# Tuning a minibinder against a 4Fe-4S ferredoxin-type protein

The surface this binder covers is a largely hydrophobic patch of helix and loop, bordered by polar and charged side chains. It belongs to a 4Fe-4S ferredoxin-type domain-containing protein from unclassified Chloroflexota.

Target sequence: MERRYVQCDRDKCTGCMICQFICSAAKEGSFNLERSRIHVIQTAPHSVTATACQFCRNHPCIKACPRDALRTDEATHTLKLDKARCAGCGCCIEACPFGAITLDDSTKSVIVCDLCFNQGQPRCIEACPQKALSLYVSRRQQ

Starting 80-residue minibinder: HMISFSELTKILIKRYKKSKKYYKKLKKLYKKFYKIIKKNKKIKQDLKKLSKMIYRISKYYSAKDIIKSLEIIYKTLYKN

Structure prediction before any mutation:
């Protein structure tokens, strides 16, 4: 199964946060940067990047969930949340090594990147003015 | 300190007035955003957050990149 995720070229990213803005608008109809599924982070004093869920094969977030609310979608190799099972406890957030999962206080659940699956190309890639974002494809050796 | 989308647009129009192409595009975008703002007061508050961010980066980004970003944002809002 082919693993895909949004990756950021650190040499091009300026930390402008337009990707966060577009993601929030596309998913929520609002410009709340805290609800973005991609996050601009500072990794060093003069180094920034943008990080979203990498759909890890070892699934630390799924393993950490005490209510079995997360799973891998076999067709898309993306993470799916069962909101009926999720209680918003944050175990998956603590388990994620990339900080890619965000608590949603308003619905007592979590939010995470879905690659804009039903919309073609991810909106954040399209919107980046510096063209720092691209779709990474991870291939297994057979 | 926040600025309104109207205030941002006035600043960008003055800054880009020597580029007839981008001036026209920006004025068209302002009218499109204004229509959305009239329909949804929540969007007005959200556009203040956008305006602060766009103003900050407009000092370093080209008019082409700023206008393209605003066009994409509008298309995203219009579909919602």
């Amino acid at each position: 199964m082919e693993r895909r995720y949004v990756q950021c070229d650190r040499d091009k990213c300026t930390g402008c946060m337009i990707c966060q803005f577009i993601c929030s608008a596309a998913k929520e109809g609002s410009f709340n940067l805290e609800r973005s599924r991609i996050h601009v982070i500072q990794t060093a004093p003069h180094s920034v990047t943008a990080t979203a869920c990498q759909f890890c094969r070892n699934h630390p977030c799924i393993k950490a969930c005490p209510r079995d609310a997360l799973r891998t979608d076999e067709a898309t190799h993306t993470l799916k949340l069962d909101k009926a099972r999720c209680a918003g406890c944050g175990c998956c957030i603590e388990a994620c090594p990339f900080g890619a999962i965000t608590l949603d206080d308003s619905t007592k659940s979590v939010i995470v990147c879905d690659l804009c699956f039903n919309q073609g190309q991810p909106r954040c890639i399209e919107a980046c003015p510096q063209k720092a974002l691209s779709l990474y494809v991870s291939r297994r050796q057979q | 300190h926040m600025i309104s989308f109207s205030e941002l647009t006035k600043i960008l129009i003055k800054r880009y007035k020597k580029s007839k192409k981008y001036y026209k595009k920006l004025k068209k975008l302002y009218k499109k955003f204004y229509k959305i703002i009239k329909k949804n007061k929540k969007i007005k508050q959200d556009l203040k957050k956008l305006s602060k961010m766009i103003y900050r980066i407009s000092k370093y980004y080209s008019a082409k990149d700023i206008i393209k970003s605003l066009e994409i944002i509008y298309k995203t809002l219009y579909k919602n």

On the target, Ile18, Phe21, Ile22 and Phe31 form the hydrophobic centre. Thr14, Cys16 and the loop from Pro129 to Lys131 make one edge, and Ala25 to Ser30 another. The binder lays its third and fourth helices across this surface. All structures and outcomes here are computed predictions, unverified by measurement.

Each variant is made from, and compared with, the best design so far, called the baseline.

## Ser4Thr

The binder bearing Ser4Thr is predicted to engage the target about as tightly as the baseline does. Position 4 lies in a binder loop, where neither serine nor threonine makes steady contact with the target. Ser4 stays.

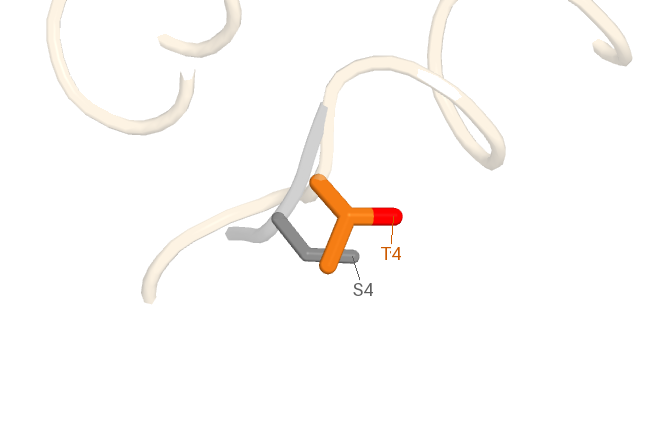
Ser4Thr, with the old side chain gray and the new one orange; target residues, blue in other close-ups, are too distant to appear. Here and below, any dashes link polar atoms that lie close in one sampled model; the text counts only contacts that most of the models share.

## Asp46His and Ile72Val

Judged against the baseline, the Asp46His and Ile72Val variant has a looser predicted hold. In helix 3, Asp46 rests against target Ser30 and Phe31 and hydrogen-bonds to the Phe31 backbone. In helix 4, Ile72 meets target Ile22, Glu126 and Ala127. The variant cannot be placed reliably, so its new contacts are unknown and neither replacement can be singled out. Both are dropped.

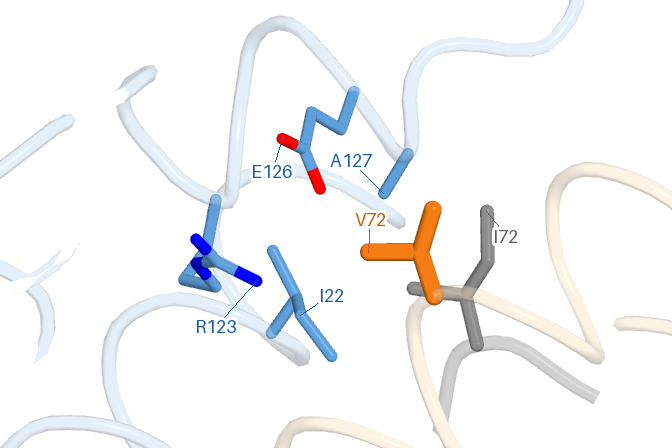
Ile72Val beside target Ile22, Arg123, Glu126 and Ala127.

## Lys49Arg and Lys79Arg

Lys49Arg with Lys79Arg leaves modelled binding essentially unchanged. Arginine at 49, in helix 3, leans on target Phe21 as lysine does. At loop position 79, it keeps a positive charge near target Arg123, so any repulsion presumably persists. Both lysines stay.

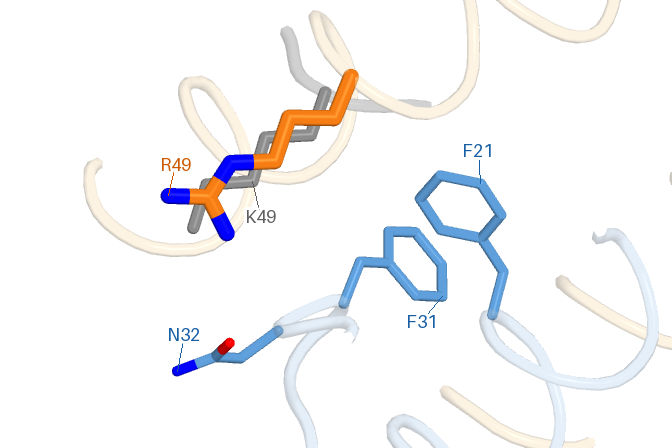
Lys49Arg with target Phe21, Phe31 and Asn32.

## Leu50Val and Ile57Phe

The prediction for Leu50Val with Ile57Phe is no appreciable change in binding. The binder shifts, however, and both helix 3 positions switch partners: 50 moves from target Phe21 and Phe31 to Met17, and 57 from target Cys16 and Ile18 to Thr14. Binder Asp46 and Leu47 now reach target Phe21, and Lys49 reaches target Leu33, which may offset the losses. Neither replacement is kept.

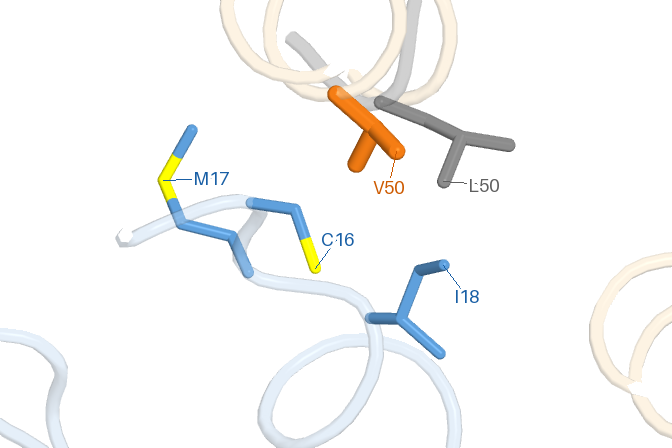
Leu50Val near target Cys16, Met17 and Ile18, with the old binder laid onto the new pose.

## Lys49Arg and Ile73Val

With Lys49Arg and Ile73Val, interaction with the target is expected to be disfavoured. In the baseline, Lys49 touches target Phe21, while Ile73 in helix 4 sits against target Ile22 and Phe31. No dependable arrangement emerges for the variant. Since Lys49Arg is tolerated alongside Lys79Arg, suspicion falls on valine, which may be too short to fill the space at 73. The baseline stands.

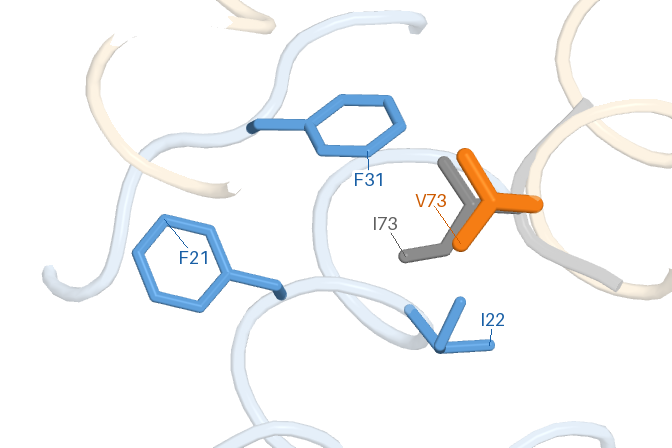
Ile73Val facing target Phe21, Ile22 and Phe31.

## Ile73Phe

The binder bearing Ile73Phe is predicted to engage the target more tightly than the baseline does. Phenylalanine keeps the contacts with target Ile22 and Phe31 and extends to Ile18 and Phe21. Binder Arg56 also gains a hydrogen bond to the backbone of target Cys16. This lone replacement earns the credit, probably because a broad ring spans the aliphatic and aromatic centre better than isoleucine can. Phe73 enters the baseline.

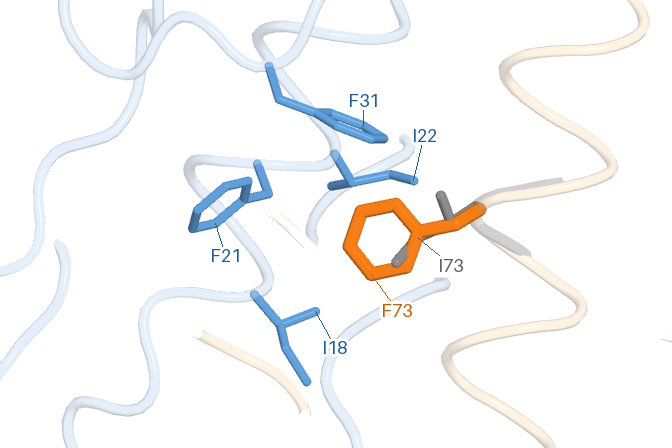
Ile73Phe among target Ile18, Phe21, Ile22 and Phe31.

## Tyr61Ser and Ile72Val

Compared with the baseline, the Tyr61Ser and Ile72Val variant has a firmer computed hold. Tyr61, in a binder loop, hydrogen-bonds to target Thr14 and lies against Thr14, Cys16, Pro129 and Gln130. Serine trades all this for a hydrogen bond to Gln130, while Val72 keeps isoleucine's partners.

Nearby, binder Ile57 reaches target Pro129, Tyr60 meets target Thr14, and Asp65 forms a salt bridge with target Lys131. The Arg56 hydrogen bond disappears, as does Met53's contact with target Ile18. Removing the bulky ring may let its neighbours settle against this edge, though the two replacements are not separated. Both carry forward.

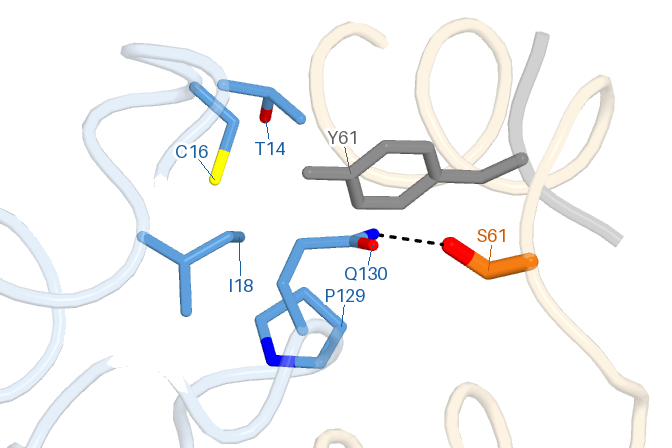
Tyr61Ser with target Thr14, Cys16, Ile18, Pro129 and Gln130.

## Met53Ile, Phe73Leu and Leu77Ile

Together, Met53Ile, Phe73Leu and Leu77Ile greatly weaken predicted binding. Leu73 retains target Ile22 and Phe31 but gives up Ile18 and Phe21. Ile53, in helix 3, adds target Cys16 and Ile18 to methionine's Phe21 contact, and Ile77, in helix 4, still meets target Phe31. Elsewhere, binder Leu50 swaps target Phe31 for Ile18, Ile57 leaves target Cys16, and Tyr60 stops packing against target Thr14. Losing the ring at 73 is a plausible cause, but the other replacements may contribute. All are discarded.

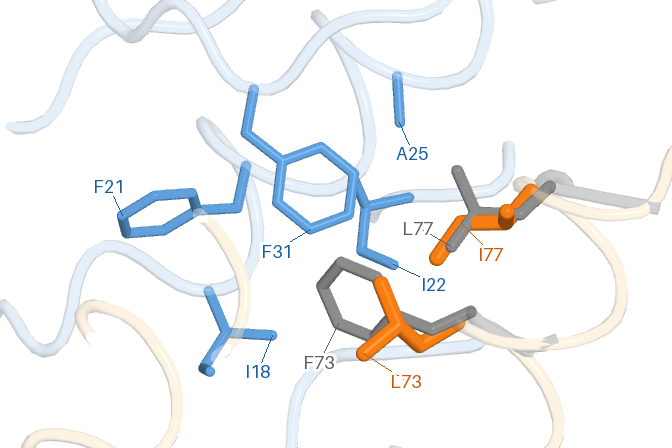
Phe73Leu and Leu77Ile against target Ile18, Phe21, Ile22, Ala25 and Phe31.

## Tyr60Leu

The computed verdict on Tyr60Leu is a large loss of binding. At the end of helix 3, Tyr60 hydrogen-bonds to target Thr14 and rests against Thr14 and Gln130. Leucine, with no hydroxyl, keeps only the Thr14 packing. The binder shifts: Ile57 and Asp65 lose target Pro129, and Ser61 loses its bond to target Gln130. New contacts with target Met17, Ile18 and Pro129 do not compensate. The damage may come from this wider rearrangement more than from any single bond. Tyr60 stays.

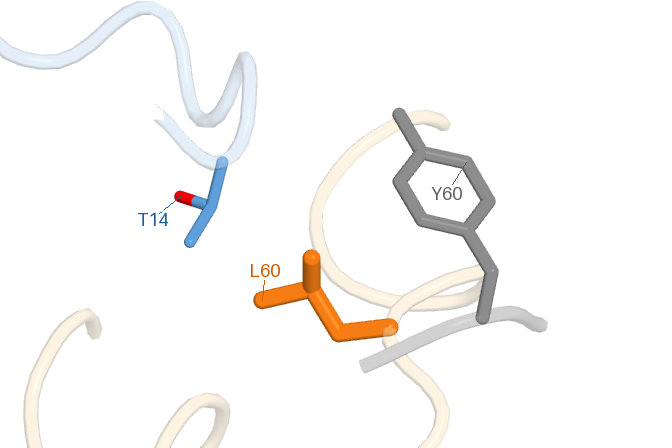
Tyr60Leu beside target Thr14, with the old binder laid onto the new pose.

## Leu50Ile

Under Leu50Ile, interaction with the target is expected to be largely unaffected. Leucine in this baseline touches target Phe31, and isoleucine adds Phe21, while binder Tyr60 loses its packing against target Thr14. These equally sized hydrophobic side chains seem to serve about equally well. Leu50 remains in the baseline.

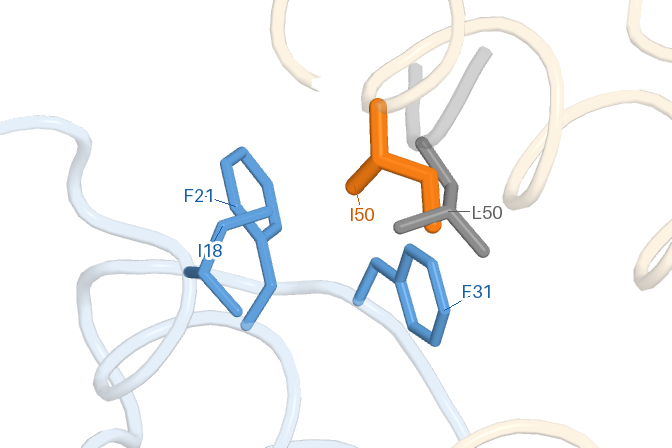
Leu50Ile with target Ile18, Phe21 and Phe31.

## Ile57Val and Ser69Val

The binder bearing Ile57Val and Ser69Val is modelled as engaging the target more tightly than the baseline does. Val57 keeps target Cys16 and Pro129 but no longer reaches Ile18. In helix 4, position 69 exchanges a hydrogen bond to the backbone of target Ala127 for packing against Pro129, whose nonpolar ring may suit valine better.

Farther off, binder Ile43 gains target Phe31, and Leu77 gains target Ala25 and Gly29. Binder Asp46 loses its backbone hydrogen bond, and Asp65 its contact with target Pro129. The improvement belongs to the pair, and both are kept.

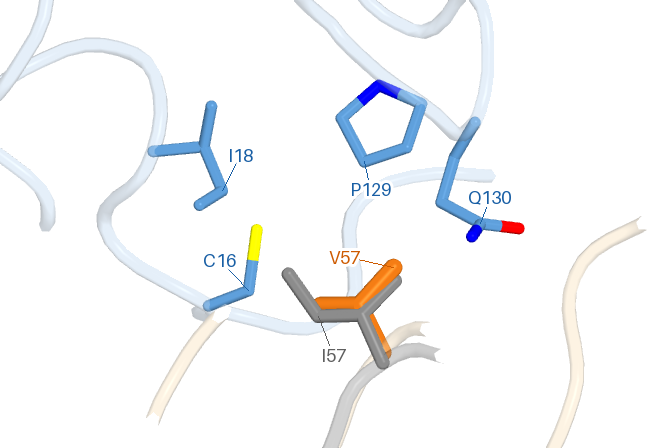
Ile57Val near target Cys16, Ile18, Pro129 and Gln130.

## Ile43Val, Asp46Leu and Asp65Ala

Against the baseline, the variant with Ile43Val, Asp46Leu and Asp65Ala has a looser predicted grip. Shortened to valine, position 43 in helix 3 loses target Phe31. Leu46 keeps that partner and adds target Ser30. Ala65, in helix 4, touches target Pro129 but cannot form the salt bridge with Lys131. Other contacts come and go, with binder Leu47 also leaving target Phe31. Either the missing charge pair or the disturbed packing could account for the result. None is retained.

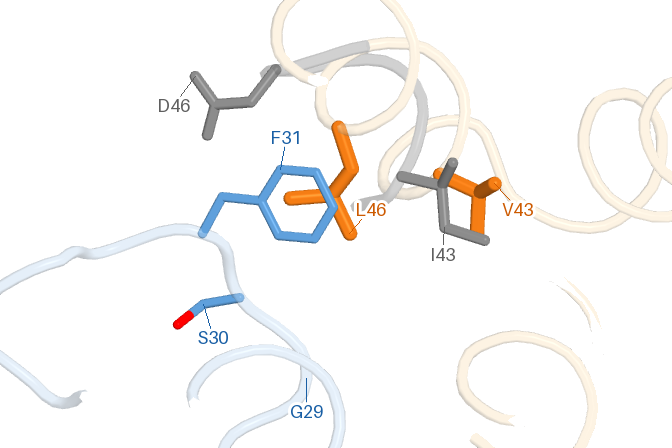
Asp46Leu and Ile43Val by target Gly29, Ser30 and Phe31, with the old binder laid onto the new pose.

## Leu50Trp, Met53Ala and Asn80Lys

Leu50Trp, Met53Ala and Asn80Lys together strengthen predicted binding. Trp50 meets target Phe21 and Phe31, as leucine does in this baseline, but offers a wider aromatic face. One helical turn away, Ala53 maintains the Phe21 contact and may leave room for the tryptophan. At the binder's end, position 80 moves its hydrogen bond from the backbone of target Ala25 to that of Ala26, against which it also rests. Binder Ile54 gains target Ile18. Individual contributions are unresolved, and all three replacements join the baseline.

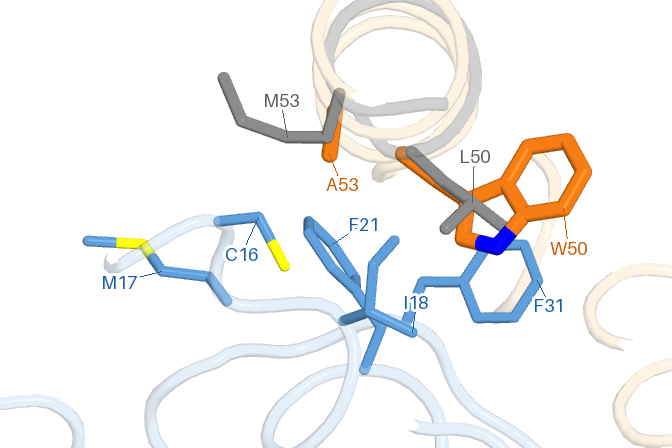
Leu50Trp and Met53Ala with target Cys16, Met17, Ile18, Phe21 and Phe31.

## Val57Ala

The prediction for Val57Ala is no real change in binding. Valine sits against target Cys16 and Pro129, whereas alanine only grazes these and Ile18. Binder Tyr60 gives up its hydrogen bond to target Thr14 and its packing with Thr14 and Gln130, but gains a backbone hydrogen bond to Gln130. Close packing at 57 appears dispensable. Val57 stays.

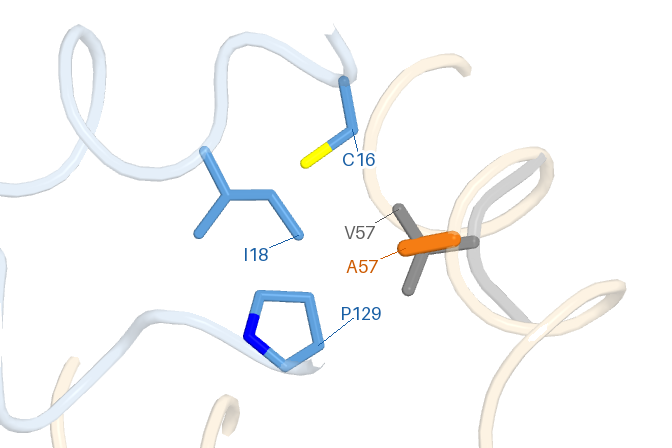
Val57Ala near target Cys16, Ile18 and Pro129.

## Lys49Val and Trp50Lys

With Lys49Val and Trp50Lys, interaction is expected to be strongly disfavoured. In the baseline, Lys49 lies along target Phe21, and Trp50 covers target Phe21 and Phe31. The variant has no trustworthy placement from which to read contacts. Putting a charge where a large ring meets hydrophobic surface is a likely cause, although Lys49Val is not tested alone. Both are rejected.

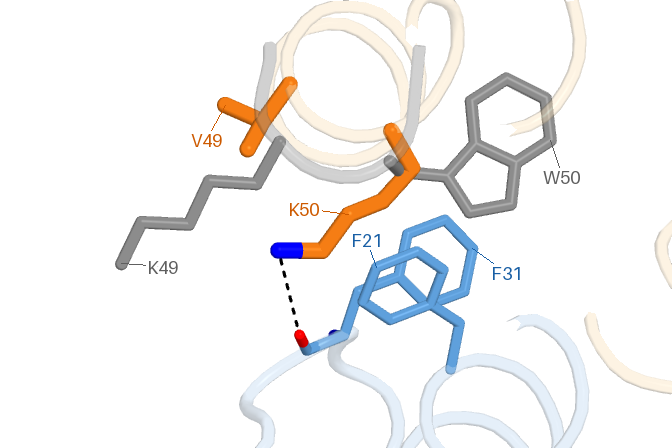
Trp50Lys and Lys49Val beside target Phe21 and Phe31.

## Val57Lys

The binder bearing Val57Lys is predicted to engage the target about as tightly as the baseline does. Lysine keeps target Cys16 and Pro129, adds Ile18, and hydrogen-bonds to Thr14 and Gln130. Binder Val69 also gains target Ile18, but Tyr60 loses target Thr14 and Gln130, so the changes may cancel. Lysine probably fits here because its charged tip can reach polar partners. The baseline is unchanged.

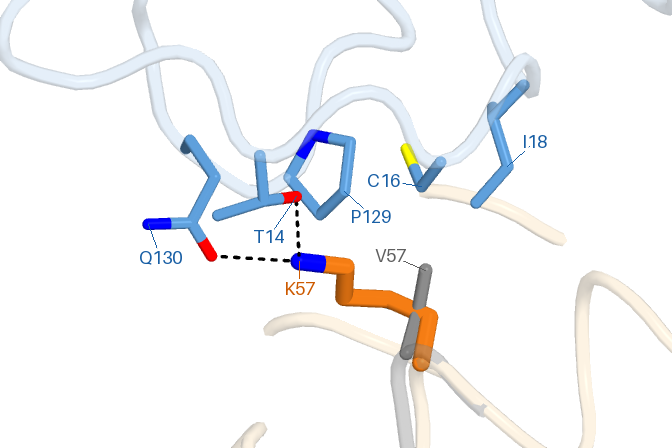
Val57Lys with target Thr14, Cys16, Ile18, Pro129 and Gln130.

## The resulting design

The best design carries Leu50Trp, Met53Ala, Ile57Val, Tyr61Ser, Ser69Val, Ile72Val, Ile73Phe and Asn80Lys. Its predicted binding is far better than that of the starting design, and its interface is modelled with confidence.

Final sequence: HMISFSELTKILIKRYKKSKKYYKKLKKLYKKFYKIIKKNKKIKQDLKKWSKAIYRVSKYSSAKDIIKVLEVFYKTLYKK

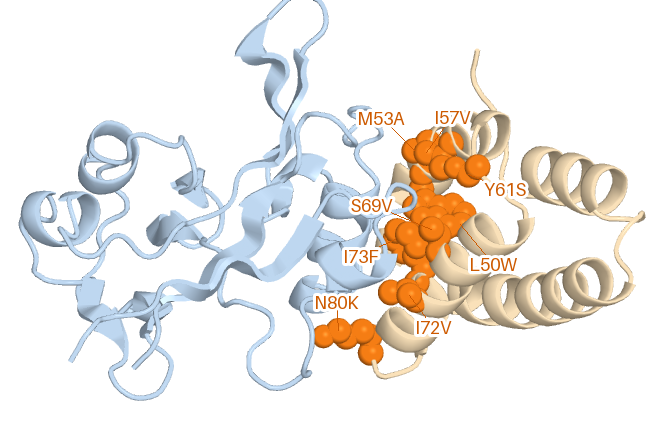
The whole final complex, with the target pale blue, the binder pale orange and side chains that differ from the start as orange spheres.

## What this target wants from a binder

The predictions favour large aromatic side chains over the target's Ile18, Phe21, Ile22 and Phe31. Binder Phe73 has the clearest support, and Trp50 is favoured in combination with Ala53 and Lys80. Around them, aliphatic Ile43, Leu47 and Leu77 surround target Phe31, Val72 meets target Ile22, and Val69 meets target Pro129.

At the polar edge, the predictions favour tyrosine over leucine at binder position 60, even though its contacts with target Thr14 can be traded away. The preferred design also has a small, polar Ser61 beside target Gln130 and an acidic Asp65 opposite target Lys131, though neither is tested alone. Binder position 57 is permissive, accepting valine, alanine or lysine.

The clearest thing to avoid is Tyr60Leu. Combined variants also argue against smaller aliphatic side chains at 73, a charge at 50, and altering Ile43, Asp46 and Asp65 together. Both variants that replace Asp46 have weaker predicted binding, so keeping it is the cautious choice.